# Side-chain swaps in a nanobody designed against a lipoprotein

The starting design was a 112-residue nanobody, modelled with all three CDR loops and part of its framework against the target, a lipoprotein.

Target sequence: MKYPKLVPDRMCTTEMEVVIYGEGLSETGSPIIVCQKKLKCNYQDKAYTKLTAEQKIVTLDGKAYFDGDICPKQSVISSGYVKVFGVKRSIYQGTKARNPDGTVNFTLLELN

Starting binder: EVQLVESGGGLVQAGGSLRLSCVASGITDSDPPLAWYRQPPGNERDWVATILGGMPNYADSVKGRFTVSRDNAKNTLYLQMNSLEPEDTATYYCWDIINGIWGQGTLVTVSS

In CDR1, binder T28 and S30 paired backbone to backbone with target strand residues L51 and T49, while binder D29 formed a salt bridge with target K63. In CDR2, binder L52 rested against target V7, Y65 and F106, and binder N57 hydrogen-bonded to target R10. CDR3 residues I97 and I98 also met target F106, and framework W47 covered target P4 and L6.

Residues are numbered sequentially along each chain, without an antibody numbering scheme. Every structure and outcome here reflects a computed prediction rather than a laboratory measurement.

1. Bearing S30Y and L52F, the binder was predicted to bind about as strongly as the starting design, which remained the running best. The pose shifted: Y30 lay against target Q44 instead of pairing with T49, and F52 exchanged target F106 for M11 and N42. New packing may have offset lost hydrogen bonds.

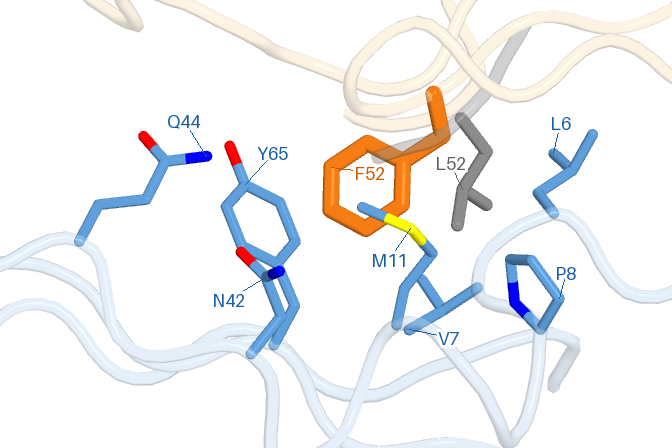
L52F near target V7, M11, N42 and Y65, with the old binder laid onto the new pose, the old side chain gray, the new orange and target residues blue. In every panel, a dashed line is a polar contact in that particular model; the description keeps to bonds found in a majority of the models.

2. Relative to the running best, S30K, D31Y and L52S were predicted to disfavor complex formation and were dropped. Neither K30 nor Y31 kept a stable contact, and S52 traded hydrophobic packing for a hydrogen bond to the target L6 backbone. Any of these changes could have been responsible.

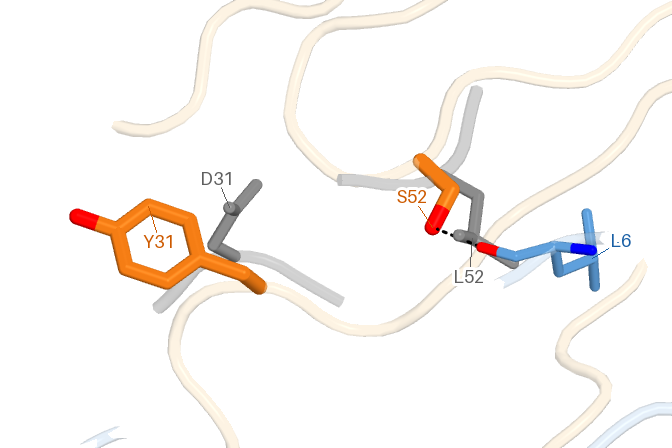
L52S and D31Y with target L6, the old binder laid onto the new pose.

3. When D29N was introduced, predicted binding declined, and aspartate stayed. The neutral amide lost both the salt bridge to target K63 and the contact with target Y48, suggesting that the charge was useful while it had that lysine as a partner.

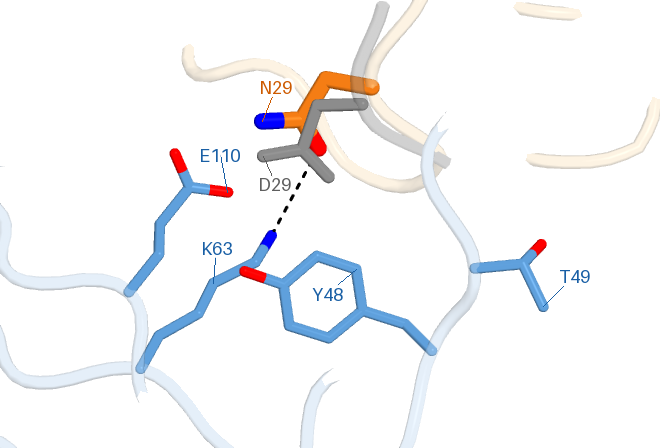
D29N beside target Y48, T49, K63 and E110.

4. Bearing N57A, the binder was expected to bind less strongly, so asparagine was retained. A methyl side chain could not keep the hydrogen bond to target R10, and additional packing by binder I97 apparently did not compensate.

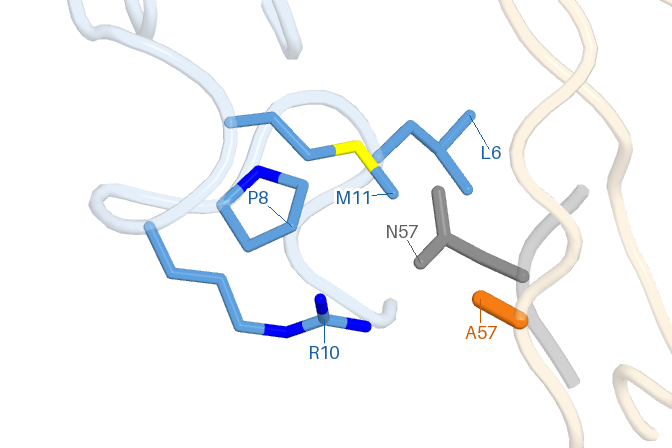
N57A near target L6, P8, R10 and M11.

5. P33D and T50I together were predicted to favor complex formation, and this mutant became the running best. Where proline had only grazed the target, D33 formed a salt bridge with target K63 and a hydrogen bond with Y65. I50, like threonine, lay against target L6. Binder D31 gained a salt bridge to target K46, while binder D29 lost its own to K63. Better charge pairing was a plausible cause, although neither swap was tested alone.

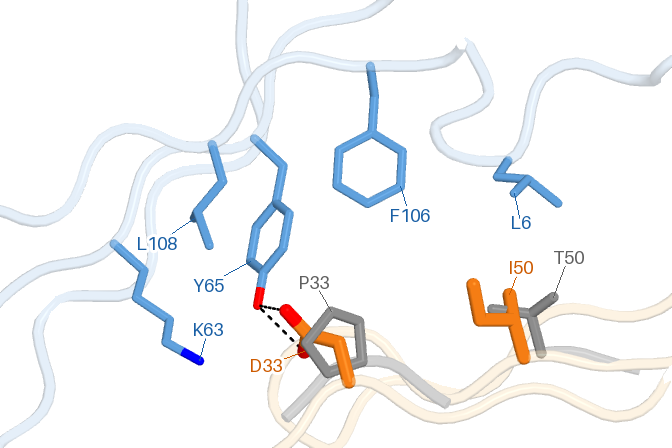
P33D and T50I with target L6, K63, Y65 and F106.

6. When S30N, L52R and I97L were introduced, modelled binding fell sharply, and none was kept. N30 preserved the hydrogen bonds to target T49, but L97 lost target A97 and R98. R52 left target F106 and hydrogen-bonded to N42 and the L6 backbone, bringing a charge into a largely nonpolar patch.

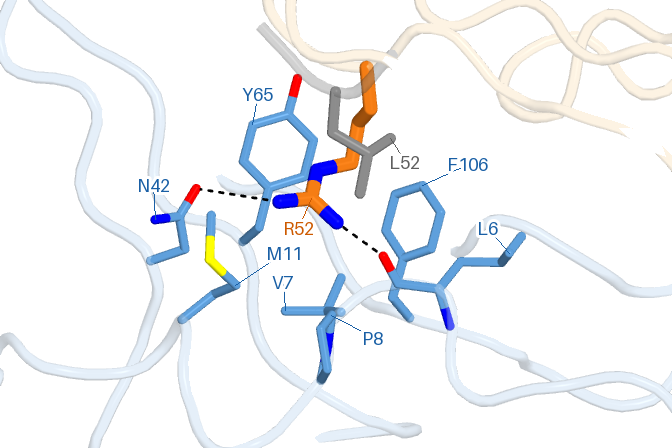
L52R among target L6, N42, Y65 and F106.

7. Bearing T28R and N57Q, the binder had essentially unchanged predicted strength, and the running best stood. R28 kept the backbone pairing with target L51, which needs no particular side chain. Q57 bonded to the target L6 backbone instead of R10, and binder D33 lost its salt bridge without evident net cost.

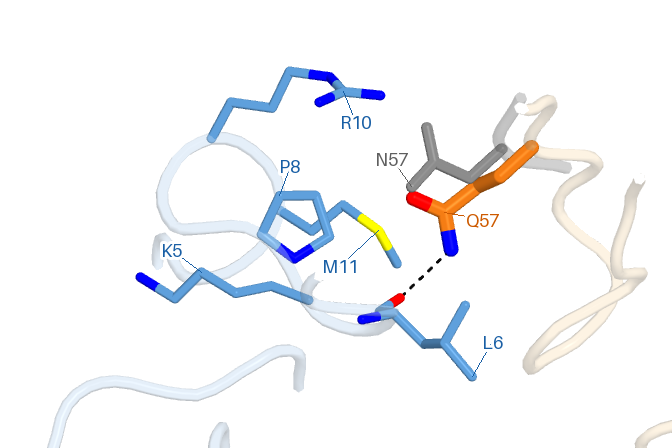
N57Q near target L6, R10 and M11.

8. Relative to the running best, L52R alone was predicted to disfavor complex formation strongly and was rejected. Arginine again reached the target L6 backbone and kept Y65, but lost F106 and the backbone hydrogen bond to target Q44. The cost of partly burying a charge probably outweighed the new bond.

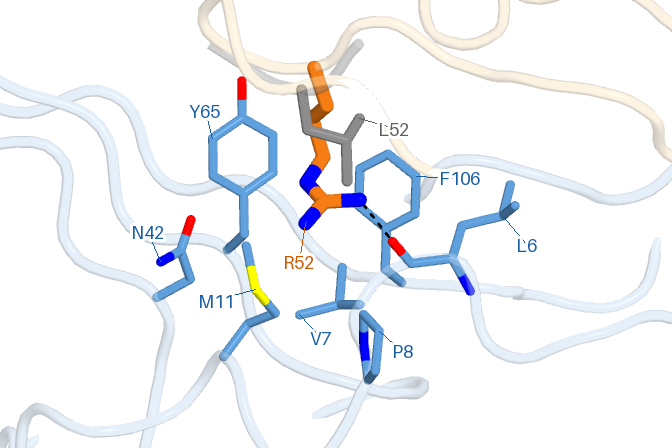
L52R with target L6, V7, Y65 and F106.

9. When I50V and I98L were introduced, computed binding held steady, and neither was adopted. The shorter V50 only brushed target L6, whereas L98 kept target T95 and F106 and picked up A97 as binder I97 lost it. Modest reshaping of these aliphatic groups seemed tolerated.

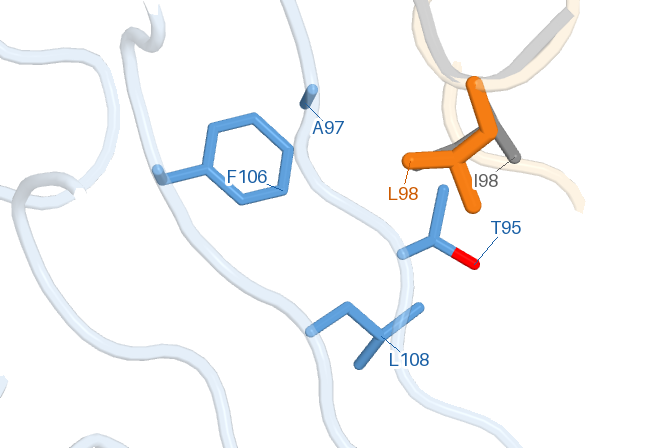
I98L against target T95, A97 and F106.

10. Bearing D29T, the binder was predicted to bind more strongly and became the running best. Aspartate, no longer bridged to target K63, had rested on target Y48 and K50 near the acidic E110. Threonine instead hydrogen-bonded to the target T49 backbone and presumably relieved that repulsion. Unlike the earlier D29N, this swap had no salt bridge to sacrifice.

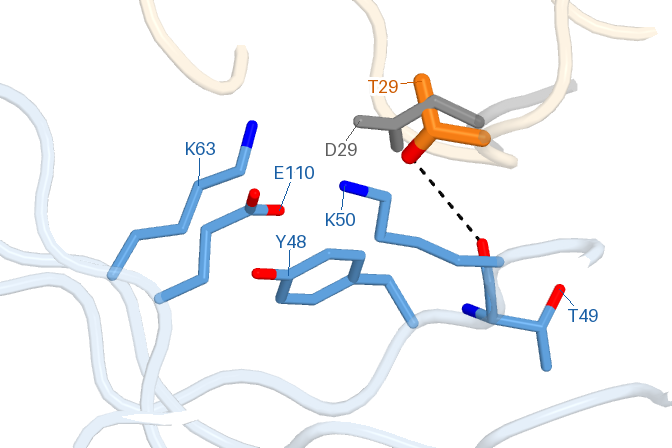
D29T beside target Y48, T49, K50 and E110.

11. Relative to the running best, L52D greatly disfavored the modelled complex and was discarded. Aspartate made only glancing contacts where leucine had packed against target Y65 and F106. A short, strongly hydrated carboxylate appeared poorly matched to these aromatic rings.

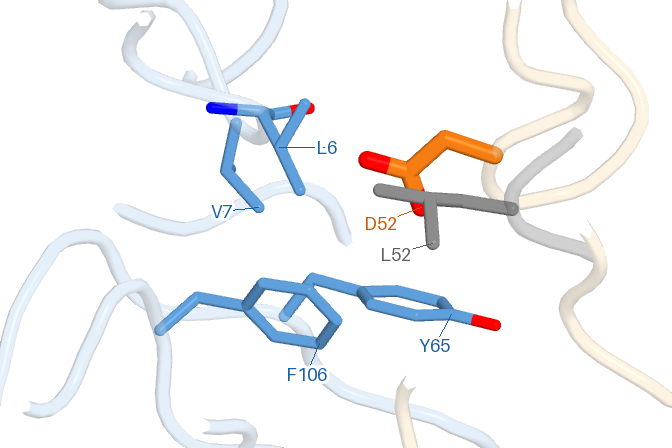
L52D near target L6, V7, Y65 and F106.

12. When T28I and I97D were introduced, predicted binding declined steeply, and both were dropped. I28 retained the backbone pairing with target L51. D97 still met target A97 and F106 and added a backbone bond to R98, while binder I98 lost target L108. Charge against a nonpolar surface was the likelier cause, though it was not isolated.

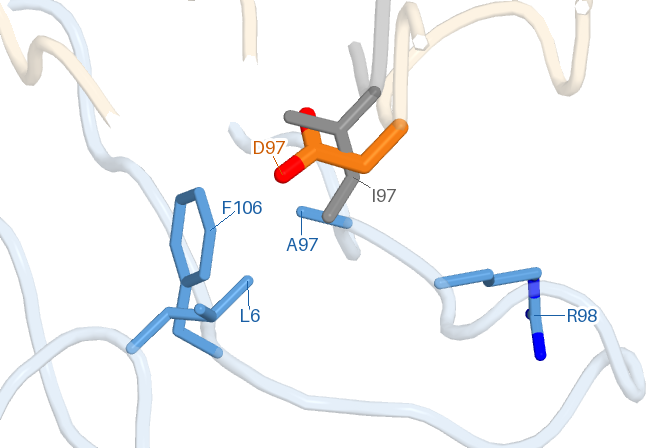
I97D with target A97, R98 and F106.

13. Bearing L52K, the binder was expected to bind less strongly, so leucine remained. Lysine packed against target V7, Y65 and F106 but lost the backbone bond to Q44. Its methylene chain may have partly imitated leucine, which would explain a milder penalty than with arginine or aspartate.

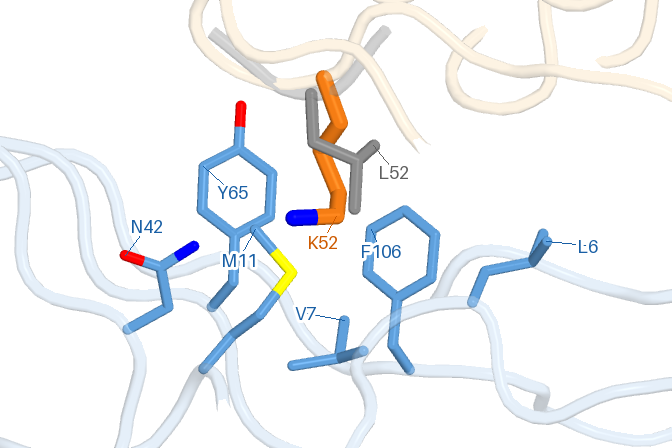
L52K among target V7, Y65 and F106.

14. Relative to the running best, D31A was predicted to disfavor complex formation and was not kept. Alanine preserved the contact with target Y48 and the backbone bond to K63, but forfeited the salt bridges to target K46 and K63. This pointed to a contribution from the carboxylate itself.

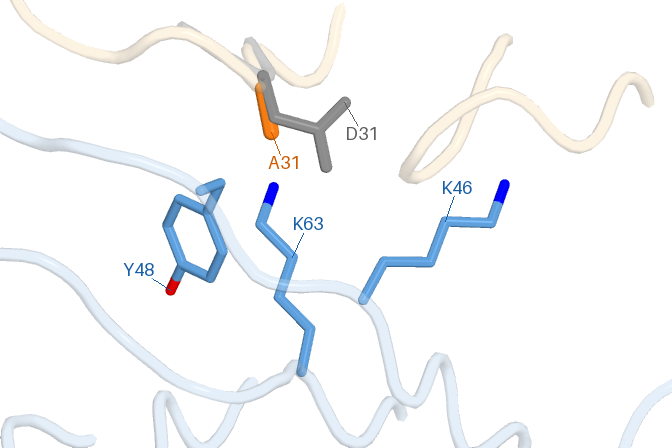
D31A beside target K46, Y48 and K63.

15. When G54I and I97V were introduced, modelled binding held steady, leaving the running best in place. Glycine had scarcely reached the target, whereas I54 lay against target Q44 and K46. V97 kept target F106 but lost A97, and binder G53 lost its bond to target K46. Gains and losses may have cancelled.

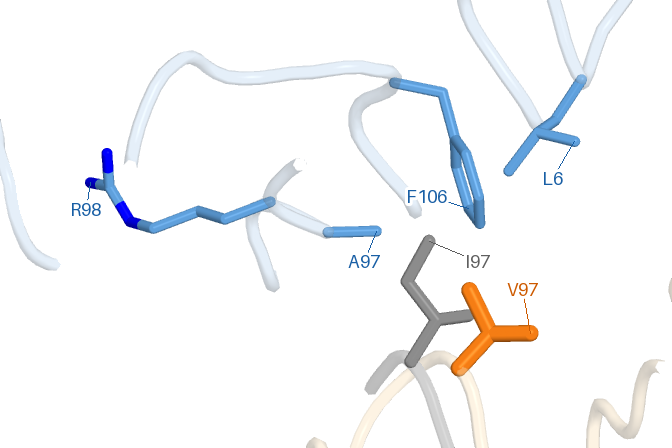
I97V near target A97, R98 and F106.

16. Bearing T29S, I97V and N99T, the binder was predicted to bind more strongly, and all three swaps were carried forward. S29 touched target K50 instead of bonding to T49, V97 again kept only target F106, and binder position 99 had no lasting contact before or after. Elsewhere, binder T28, R45 and I50 gained packing against target L51, P100 and F106, respectively. The swapped residues' own contacts did not explain the improvement.

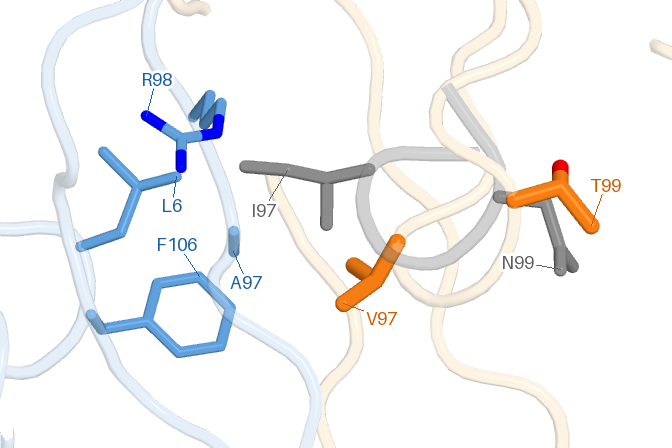
I97V and N99T with target L6, A97, R98 and F106.

17. Relative to the running best, T28D, D33Y and G53Q were predicted to disfavor complex formation severely and were rejected. Y33 kept target Y65 but replaced the K63 salt bridge with a hydrogen bond, and Q53 put a side chain against target Q44 and Y65, where glycine had bonded through its backbone to K46 and Y65. The pose shifted and CDR1 lost its backbone pairing with target T49 and L51, plausibly the main cost.

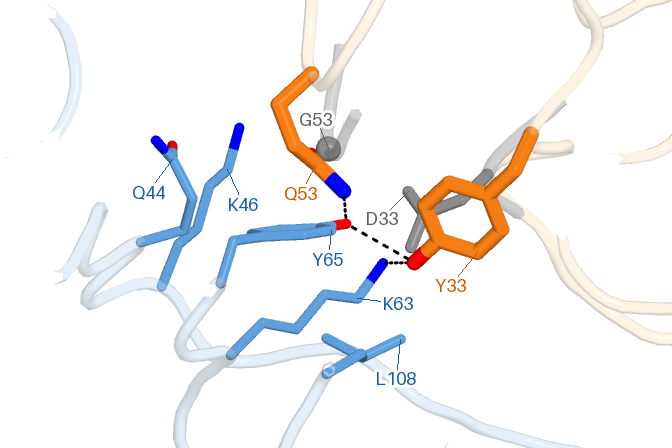
D33Y and G53Q near target Q44, K46, K63 and Y65.

18. When D31M, L52Y and W95S were introduced, computed binding dropped sharply, and the mutant was set aside. M31 touched target K46 and K63 without forming salt bridges, Y52 kept target Y65 but lost F106, and S95 gave up tryptophan's contact with target A97. Losses of charge pairing and packing could not be separated.

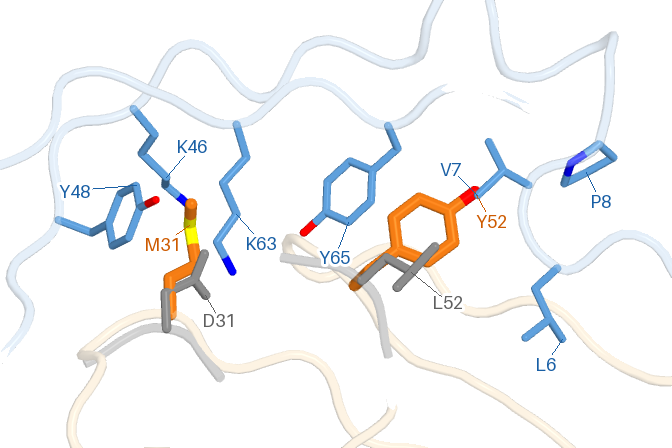
L52Y and D31M with target K46, Y48, K63 and Y65.

The best design overall was mutant 16, which differed from the start by D29S, P33D, T50I, I97V and N99T. It was predicted to bind far better than the starting design, with a confidently modelled interface.

Final binder: EVQLVESGGGLVQAGGSLRLSCVASGITSSDPDLAWYRQPPGNERDWVAIILGGMPNYADSVKGRFTVSRDNAKNTLYLQMNSLEPEDTATYYCWDVITGIWGQGTLVTVSS

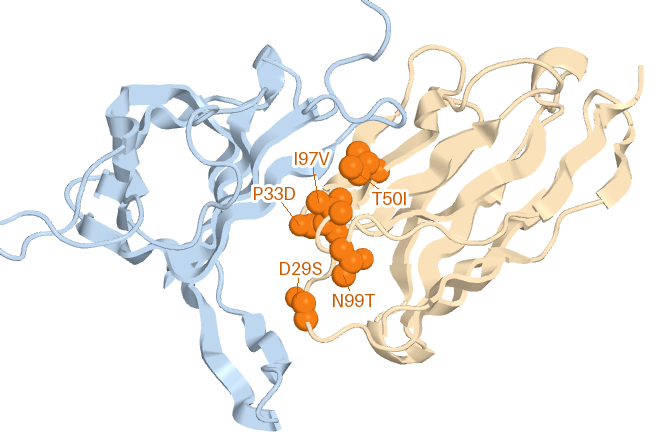
The final complex, with the target pale blue, the binder pale orange and side chains that differ from the start as orange spheres.

Taken together, the predictions favored a CDR1 that paired with the target strand through the backbone of binder positions 28 and 30, and that presented aspartates at 31 and 33 to the patch formed by target K46 and K63. The evidence was most direct for D31, since D33 arrived together with I50. With those acids present, a small neutral hydroxyl residue suited binder position 29, where aspartate had sat close to target E110.

Around target F106, the predictions favored aliphatic binder residues: leucine at 52, and isoleucine or a close relative at 50, 97 and 98. Binder position 57 was best left as an amide able to hydrogen-bond near target R10. The changes to avoid were a charge of either sign at binder position 52, removal of the acid at 31 and, less certainly, an acid at 97 or combinations that pulled CDR1 off the target strand.